# Antibody Fv designs against an Acidobacteriota DUF2958 protein

Target, a DUF2958 domain-containing protein: MQLLTGELRASIPRLYSQEHVRLDERIVHAKFFFPAGNWTWFVTEGEEEDRDYRMFGFVIGFEEEWGYFSLNELESISAHGWTVERDIHFEPGKFADVIESFRKERGL

Starting Fv: VH: QVQLKESGPGILQPSQTLSLTCSFSGFSFLKGFMGFSWIRQPSGKGLEWLAHIRWDNKEYYNPSLKSRLKISKDTSNNQVFLKITSVDTADTATYYCVQRTGAYWGQGTSVTVSS VL: DIVLTQSPGSLAVSLGQRATISCRASESVLGFAFDSLHWYQQKPGQPPKLLIYRASIRQSGIPDRFSGSGSRTDFTLTINPVEADDVATYYCQQSLDGRSTFGAGTKLEIK

Backbone model:
């Protein structure tokens, strides 16, 4: 499936545009997940970079970490016929609210 | 399935630099998001975390050893490295490489610093 | 740094009974989404093996008789029922904010 639609490219704020906004107040615009690996990526900022798209957001895997990652990195993930997917039901919202809902869905 | 193997000098003398290599094989399906740690364990003692390198290359170090440690990785050659400068006998331990996408541990490599 | 205090240092448990191991952190290990607290089993001559990560999630291939609970500063590993293969030393680890510390370990024996 297409991870980064034209609509998302147009709506996601550029990298570094929210330096003075607290992380928990930043808007999450997209959620990607890997069905086979229990990994989730929440995107708050992004920008075209050469033949790639560089993002900043919150990564939940073995650890939870704010950081940078790219569309090419996400598209390279494949195991046993599974690939990274975009949550088509995800609605943009403040990180604090998004993460609270994520925790509730998983009984945390 | 990811496998990790540590290699090092086995024995070295005080004041030398310890260089460790972790070679990994098999591919994690998350290879662009692999993070690695070095952890050591003196014989009969507990585990001591030394350093971590994130998938995005950010580095973290044990504060009590920070000035002596350098972690790095070369994921294109499936390797992670640790250097420890100015070793002494307290650095004698088994050294482990750990891939944290699934907490996969190597078998460890024994290092002895003899006077 | 966050200090992890494990208790007891050792315990002996009869086969088929419950073992409970405590790990207390000097500061909360709760991140935005979960507690960054992990449990390992180590047998002599072997590397540690991950049992539980993020306080309560069982690693793939780990029997359901291993479970983790707790939050923020107080965590528990429960082994129920204890089997002979469970003789080992158990460690907790925190990894909040990229740095890490380990507990001193708890040795489990069969009595």
């Amino acid at each position: 499936m297409q991870l980064l639609t034209g609509e998302l490219r147009a709506s996601i704020p550029r990298l570094y545009s929210q330096e003075h906004v607290r992380l928990d107040e930043r808007i999450v615009h997209a959620k990607f997940f890997f069905p086979a690996g229990n990994w989730t990526w929440f995107v708050t900022e992004g920008e075209e970079e050469d033949r790639d798209y560089r993002m900043f957001g919150f990564v939940i895997g073995f650890e939870e970490e704010w950081g940078y990652f790219s569309l090419n990195e996400l598209e390279s993930i494949s195991a046993h016929g599974w690939t990274v997917e975009r949550d088509i039901h995800f609605e943009p919202g403040k990180f604090a609210d998004v993460i609270e809902s994520f925790r509730k869905e998983r009984g945390l | 399935q990811v496998q990790l193997k540590e290699s090092g000098p086995g024995i070295l003398q005080p004041s030398q630099t310890l260089s460790l290599t972790c070679s990994f094989s098999g591919f994690s399906f998350l290879k662009g998001f692999m993070g690695f740690s070095w952890i050591r364990q003196p014989s009969g003692k507990g585990l001591e975390w030394l350093a971590h390198i994130r998938w995005d290359n950010k580095e973290y170090y044990n504060p009590s050893l920070k000035s002596r440690l350098k972690i790095s990785k070369d994921t294109s050659n499936n390797q992670v490295f640790l250097k420890i400068t100015s070793v002494d006998t307290a650095d004698t331990a088994t050294y482990y490489c750990v891939q944290r996408t699934g907490a996969y541990w190597g078998q460890g490599t024994s290092v002895t610093v003899s006077s | 740094d966050i200090v992890l205090t494990q208790s007891p240092g050792s315990l002996a448990v009869s086969l088929g009974q419950r073992a409970t191991i405590s790990c207390r952190a000097s500061e909360s290990v709760l991140g935005f989404a979960f507690d960054s607290l992990h449990w390992y089993q180590q047998k002599p001559g072997q590397p540690p093996k991950l049992l539980i990560y993020r306080a309560s999630i069982r690693q793939s291939g780990i029997p359901d008789r291993f479970s983790g609970s707790g939050s923020r500063t107080d965590f528990t590993l429960t082994i129920n029922p204890v089997e002979a293969d469970d003789v080992a030393t158990y460690y907790c680890q925190q990894s909040l904010d990229g740095r890490s510390t380990f507990g001193a370990g708890t040795k489990l024996e069969i009595k």

The site combined an exposed hydrophobic surface (W39, W41, F69, I77), a loop and strand carrying F62 and the acidic E63, E64 and E65, and a nonpolar patch around F58 and F95. Binder residues are marked HC (heavy chain) or LC (light chain), and unmarked residues belong to the target. Numbering is sequential along each chain. All structures and binding effects here are model predictions, and experiments might show otherwise.

## 1. CDR-H1, CDR-H3 and CDR-L1

The binder received HC G32K, HC F33L, HC R100Y and LC G31D, and the predicted outcome was a steep decline. HC F33 had rested against W39, W41 and F69, and HC R100 had formed a salt bridge with E63. The variant could not be placed reliably, so its contacts were unknown. A smaller side chain at HC 33 or a new acid near E64 may have contributed.

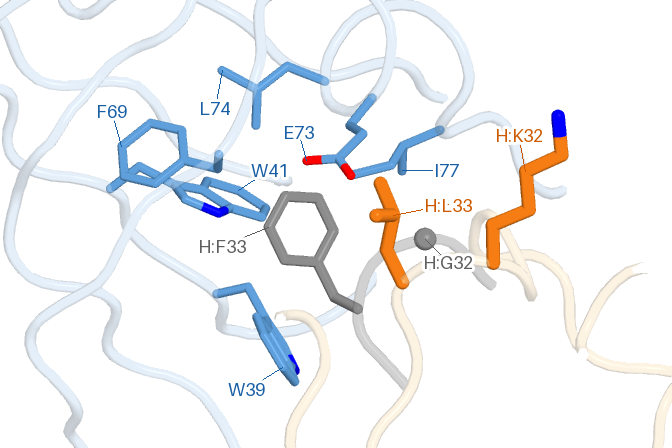
HC F33L and HC G32K on the earlier pose near W39, W41 and E73, with old side chains gray, new ones orange and target residues blue. Only one of the repeated predictions is pictured each time, with dashes for its possible hydrogen bonds; only those that persist from model to model count as bonds in the text.

## 2. CDR-H2, CDR-H3, CDR-L1 and CDR-L2

HC H52Y, HC R100Y, LC F34H and LC R54H gave a far worse predicted binder. LC F34 had lain against I60, E63 and E64, while LC R54 had hydrogen-bonded to the G61 backbone. Histidine is more polar than phenylalanine and shorter than arginine, so it may have served neither role, but no dependable pose emerged to check this.

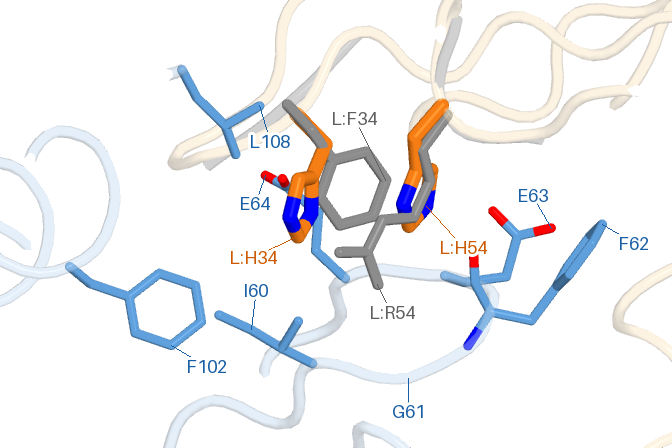
LC F34H and LC R54H on the earlier pose beside I60, G61, E63 and E64.

## 3. CDR-H2

Taken on its own, HC D56Q appeared to favor binding in the model, and this design became the current lead. The aspartate had only grazed G67. Glutamine settled against it and hydrogen-bonded to the Y68 backbone, although HC R54 lost its bond to the W66 backbone. Longer reach and one less negative charge near an acidic surface probably helped.

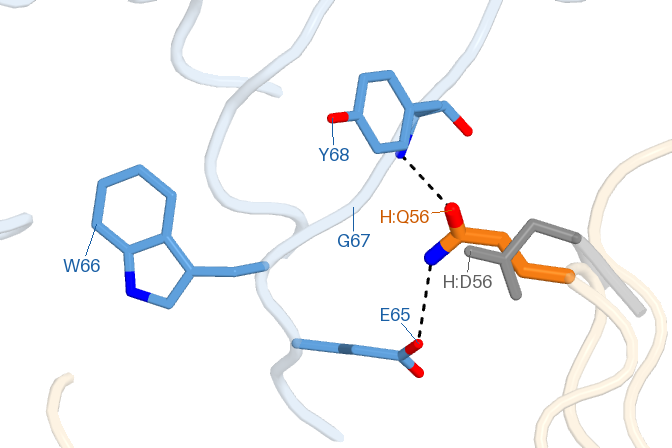
HC D56Q beside G67 and Y68.

## 4. CDR-H1, CDR-H2 and CDR-L1

HC G35S, HC R54P and LC F32L were evaluated together, and the result was predicted to bind more tightly than the current lead, which it replaced. LC L32 kept the phenylalanine's contacts with F58 and F95, and HC S35 made no lasting contact. The proline gave up salt bridges to E63 and E65, and LC F34 lost a backbone bond to E64. These contacts did not explain the gain.

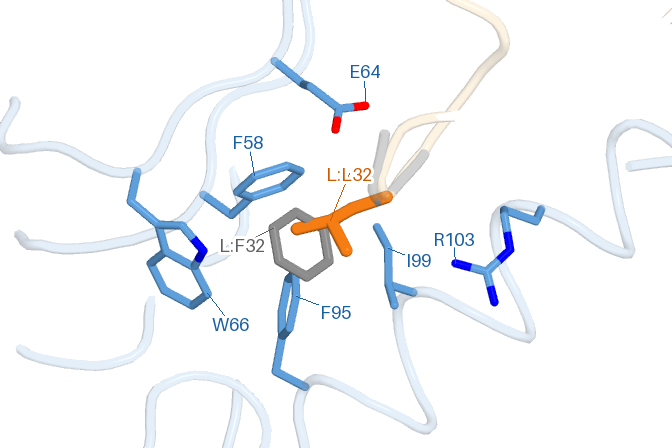
LC F32L near F58 and F95.

## 5. CDR-H1 and CDR-L1

The computed effect of HC F29Y, HC L30R, LC G31Y and LC H38F was strongly unfavorable. The Fv adopted a different pose: HC 29 left target F34 and A79 for F56 and W66, HC 30 left W39 and I77, and LC 38 left F62. LC Y31 now met E48, R51 and D52. Putting a charge on the hydrophobic W39 surface may have encouraged the move, though no replacement was isolated.

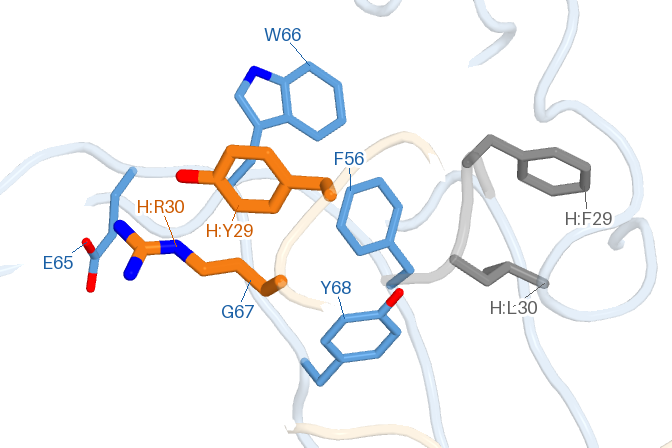
HC F29Y and HC L30R near F56, W66 and Y68, with the old binder laid onto the new pose.

## 6. CDR-H1, CDR-H2 and CDR-L1

As a result of HC G32P, HC P54R, HC E59K and LC L32I, predicted affinity was lost. HC P32 contacted E73 and the arginine regained salt bridges to E63 and E65, while HC K58 lost its own to E65. LC I32 still touched F58 and F95, but the backbone bond to R103 disappeared. Restored charge pairs were not enough to carry this combination.

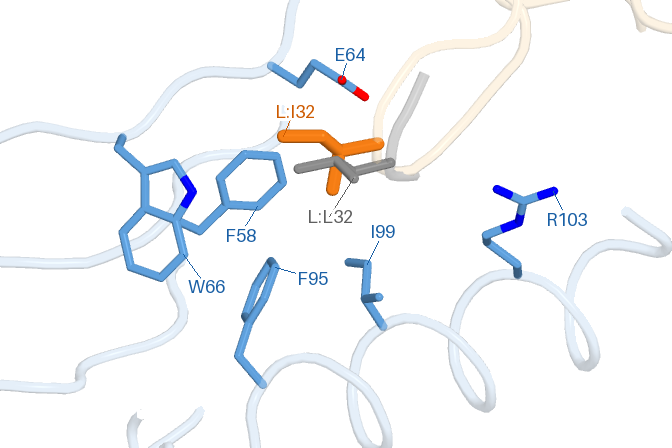
LC L32I among F58, F95 and R103.

## 7. CDR-H1, CDR-H2 and CDR-H3

The next replacements were HC F29Y, HC P54R, HC W55R and HC R100I. Predicted binding improved, making this the current lead. HC Y29 added I77 to its contacts with target F34 and A79. HC R54 paired with E63 and E65, while HC R55 traded tryptophan's packing for a salt bridge to E73 and a bond to the Y68 backbone.

HC I100 lay against F62 and E63 without the former salt bridge, and HC S35 now hydrogen-bonded to E63. Concentrating positive charge in CDR-H2 plausibly suited the glutamates, but the credit belonged to the whole set.

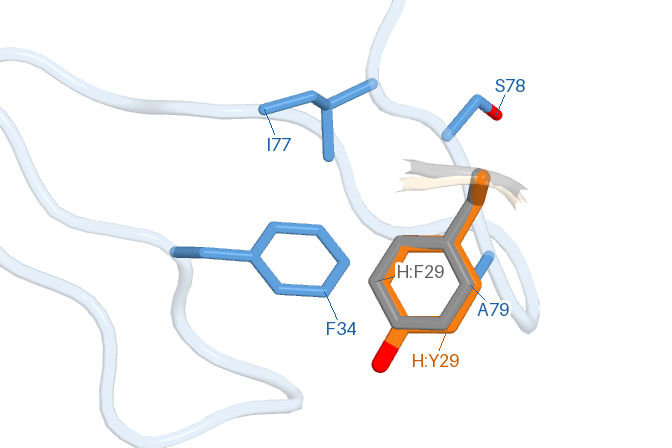
HC F29Y against target F34, I77 and A79.

## 8. CDR-H3 and CDR-L1

HC T101V, LC G31S and LC L32F made a worse predicted binder. LC S31 gained a hydrogen bond to E64 and LC F32 reached W66. However, HC 101 shifted from W39 to F62 and E63, LC A33 left I60, and LC R72 came close to the like-charged R103. These costs may have outweighed the new contacts.

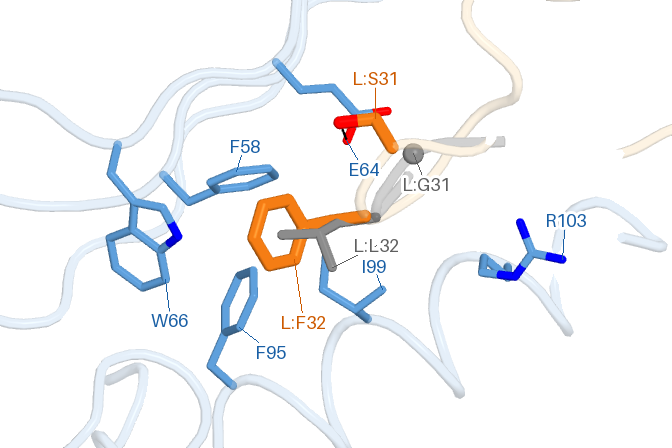
LC L32F and LC G31S near F58, E64, W66 and F95.

## 9. CDR-H3

By itself, HC I100F appeared about neutral for predicted binding, and isoleucine was retained. The ring kept contact with F62 but not E63. Nearby, HC H52 settled against E63 and HC T101 left W39. The position seemed to accept either hydrophobic shape.

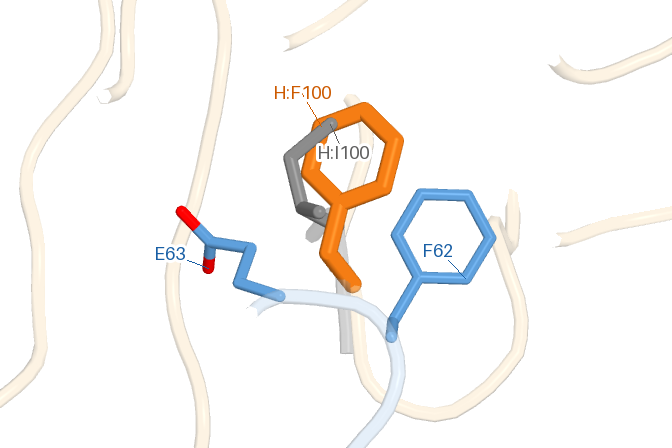
HC I100F beside F62 and E63.

## 10. CDR-H1, CDR-H2 and CDR-L1

With HC L30S, HC F33L, HC R55F and LC L32F, the modelled binder was much looser than the current lead. HC S30 lost W39, and HC L33 retained only I77 from the phenylalanine's broad footprint. HC F55 touched V59 but could not pair with E73, while LC 32 kept its contacts. Uncovering the tryptophans and losing the salt bridge were likely costs.

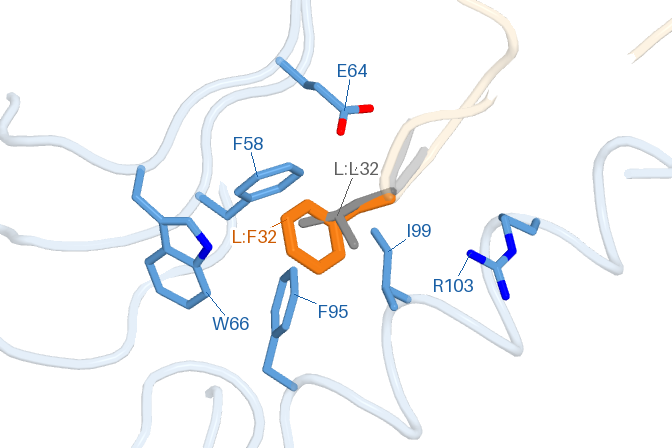
LC L32F beside F58 and F95.

## 11. CDR-H1

The computed effect of HC Y29W was essentially null, so tyrosine stayed. Tryptophan covered the same target residues, F34, I77 and A79, while HC I100 lost contact with E63. The larger ring fitted but apparently added nothing.

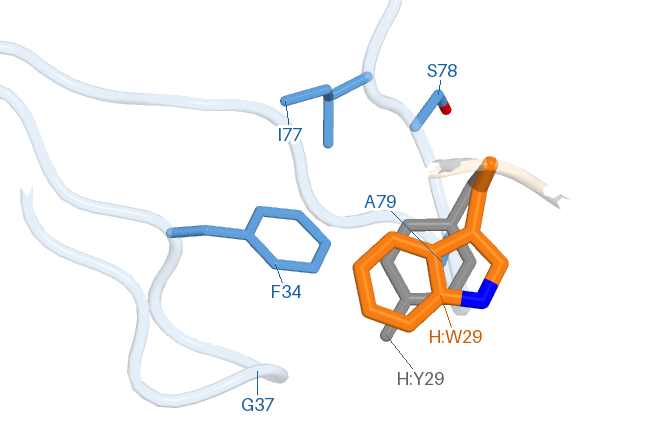
HC Y29W against target F34, I77 and A79.

## 12. CDR-H1, CDR-H2 and CDR-H3

HC Y29F, HC R55W, HC Q56D and HC I100R together cost a great deal of predicted affinity. All restored starting residues. HC 29 lost I77, HC 55 lost E73, and neither HC 55 nor HC 56 bonded to the Y68 backbone. HC R100 regained E63 as HC S35 and HC R54 lost their polar links to it, suggesting competition for that glutamate.

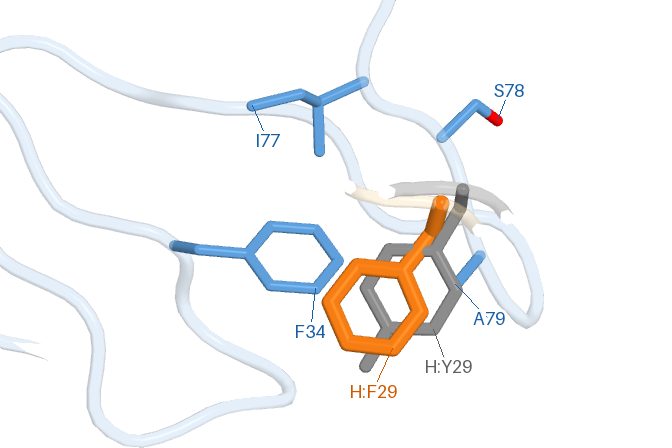
HC Y29F near target F34, I77 and A79.

## 13. CDR-H1, CDR-H2, CDR-H3 and CDR-L1

The binder was given HC Y29F, HC Q56N, HC I100R and LC L32Y, and predicted binding declined sharply. HC 29 and LC 32 kept their partners, and HC R100 formed a salt bridge with E63. Asparagine, as short as the original aspartate, missed the Y68 backbone. This suggested that length mattered at HC 56, though the contacts hardly explained so large a drop.

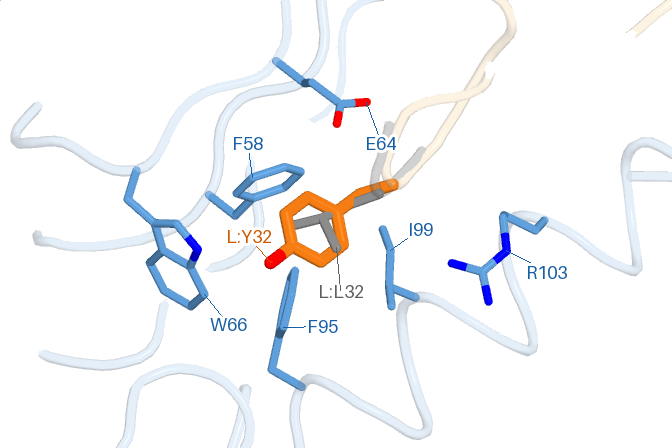
LC L32Y near F58, F95 and R103.

## 14. CDR-L2

LC R54G yielded a worse predicted binder. The arginine had hydrogen-bonded to the backbones of N38 and G61, which glycine could not reach. LC I57 also left N38, and LC F34 left E64. The long side chain probably steadied this edge of the interface.

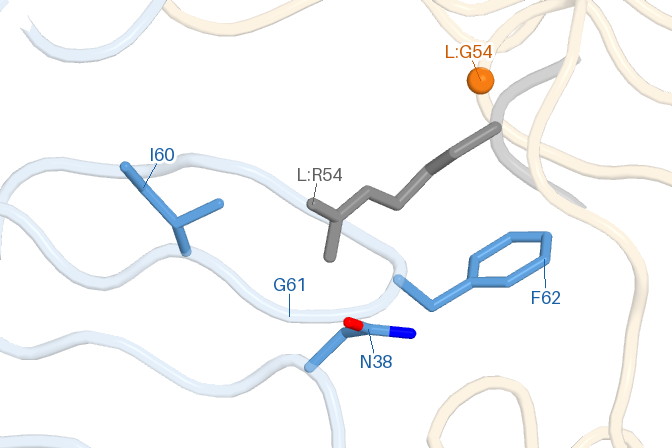
LC R54G near N38 and G61.

## 15. CDR-H1 and CDR-L1

Taken together, HC G32D, HC F33W and LC F34W appeared to strongly disfavor binding in the model. HC W33 still covered W39, W41 and F69 but exchanged E73 for L74, and LC W34 lost E64. HC D32 found no partner where glycine had brushed the acidic E73. Repulsion or extra bulk may explain why HC Y29, HC I100 and HC T101 also lost contacts.

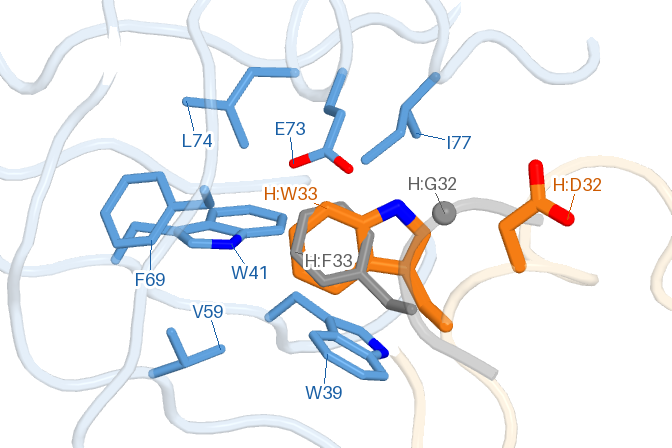
HC F33W and HC G32D near W39, W41, F69 and E73.

## What the predictions favor

Design 7 was the best overall, with a confidently modelled interface and far better predicted binding than the start. It carried HC F29Y, G35S, W55R, D56Q and R100I, plus LC F32L.

Final Fv: VH: QVQLKESGPGILQPSQTLSLTCSFSGFSYLKGFMSFSWIRQPSGKGLEWLAHIRRQNKEYYNPSLKSRLKISKDTSNNQVFLKITSVDTADTATYYCVQITGAYWGQGTSVTVSS VL: DIVLTQSPGSLAVSLGQRATISCRASESVLGLAFDSLHWYQQKPGQPPKLLIYRASIRQSGIPDRFSGSGSRTDFTLTINPVEADDVATYYCQQSLDGRSTFGAGTKLEIK

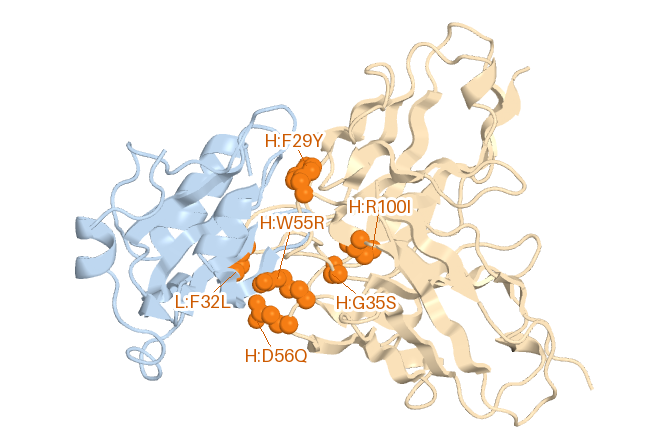
The final complex, with the target pale blue, the binder pale orange and side chains that differ from the start as orange spheres.

The clearest evidence came from single replacements. The predictions favored glutamine at HC 56 to reach the Y68 backbone, and arginine at LC 54 to reach the N38 and G61 backbones. Tyrosine or tryptophan served at HC 29, and isoleucine or phenylalanine at HC 100 against F62.

Combined replacements pointed, less firmly, to HC L30 and HC F33 over the W39 surface, arginines at HC 54 and HC 55 facing E63, E65 and E73, and LC L32 and LC F34 along F58, F95 and I60. The predictions argued against resizing HC F33, making HC 30 polar, shortening HC 56, returning arginine to HC 100, or adding acids beside the target's glutamates.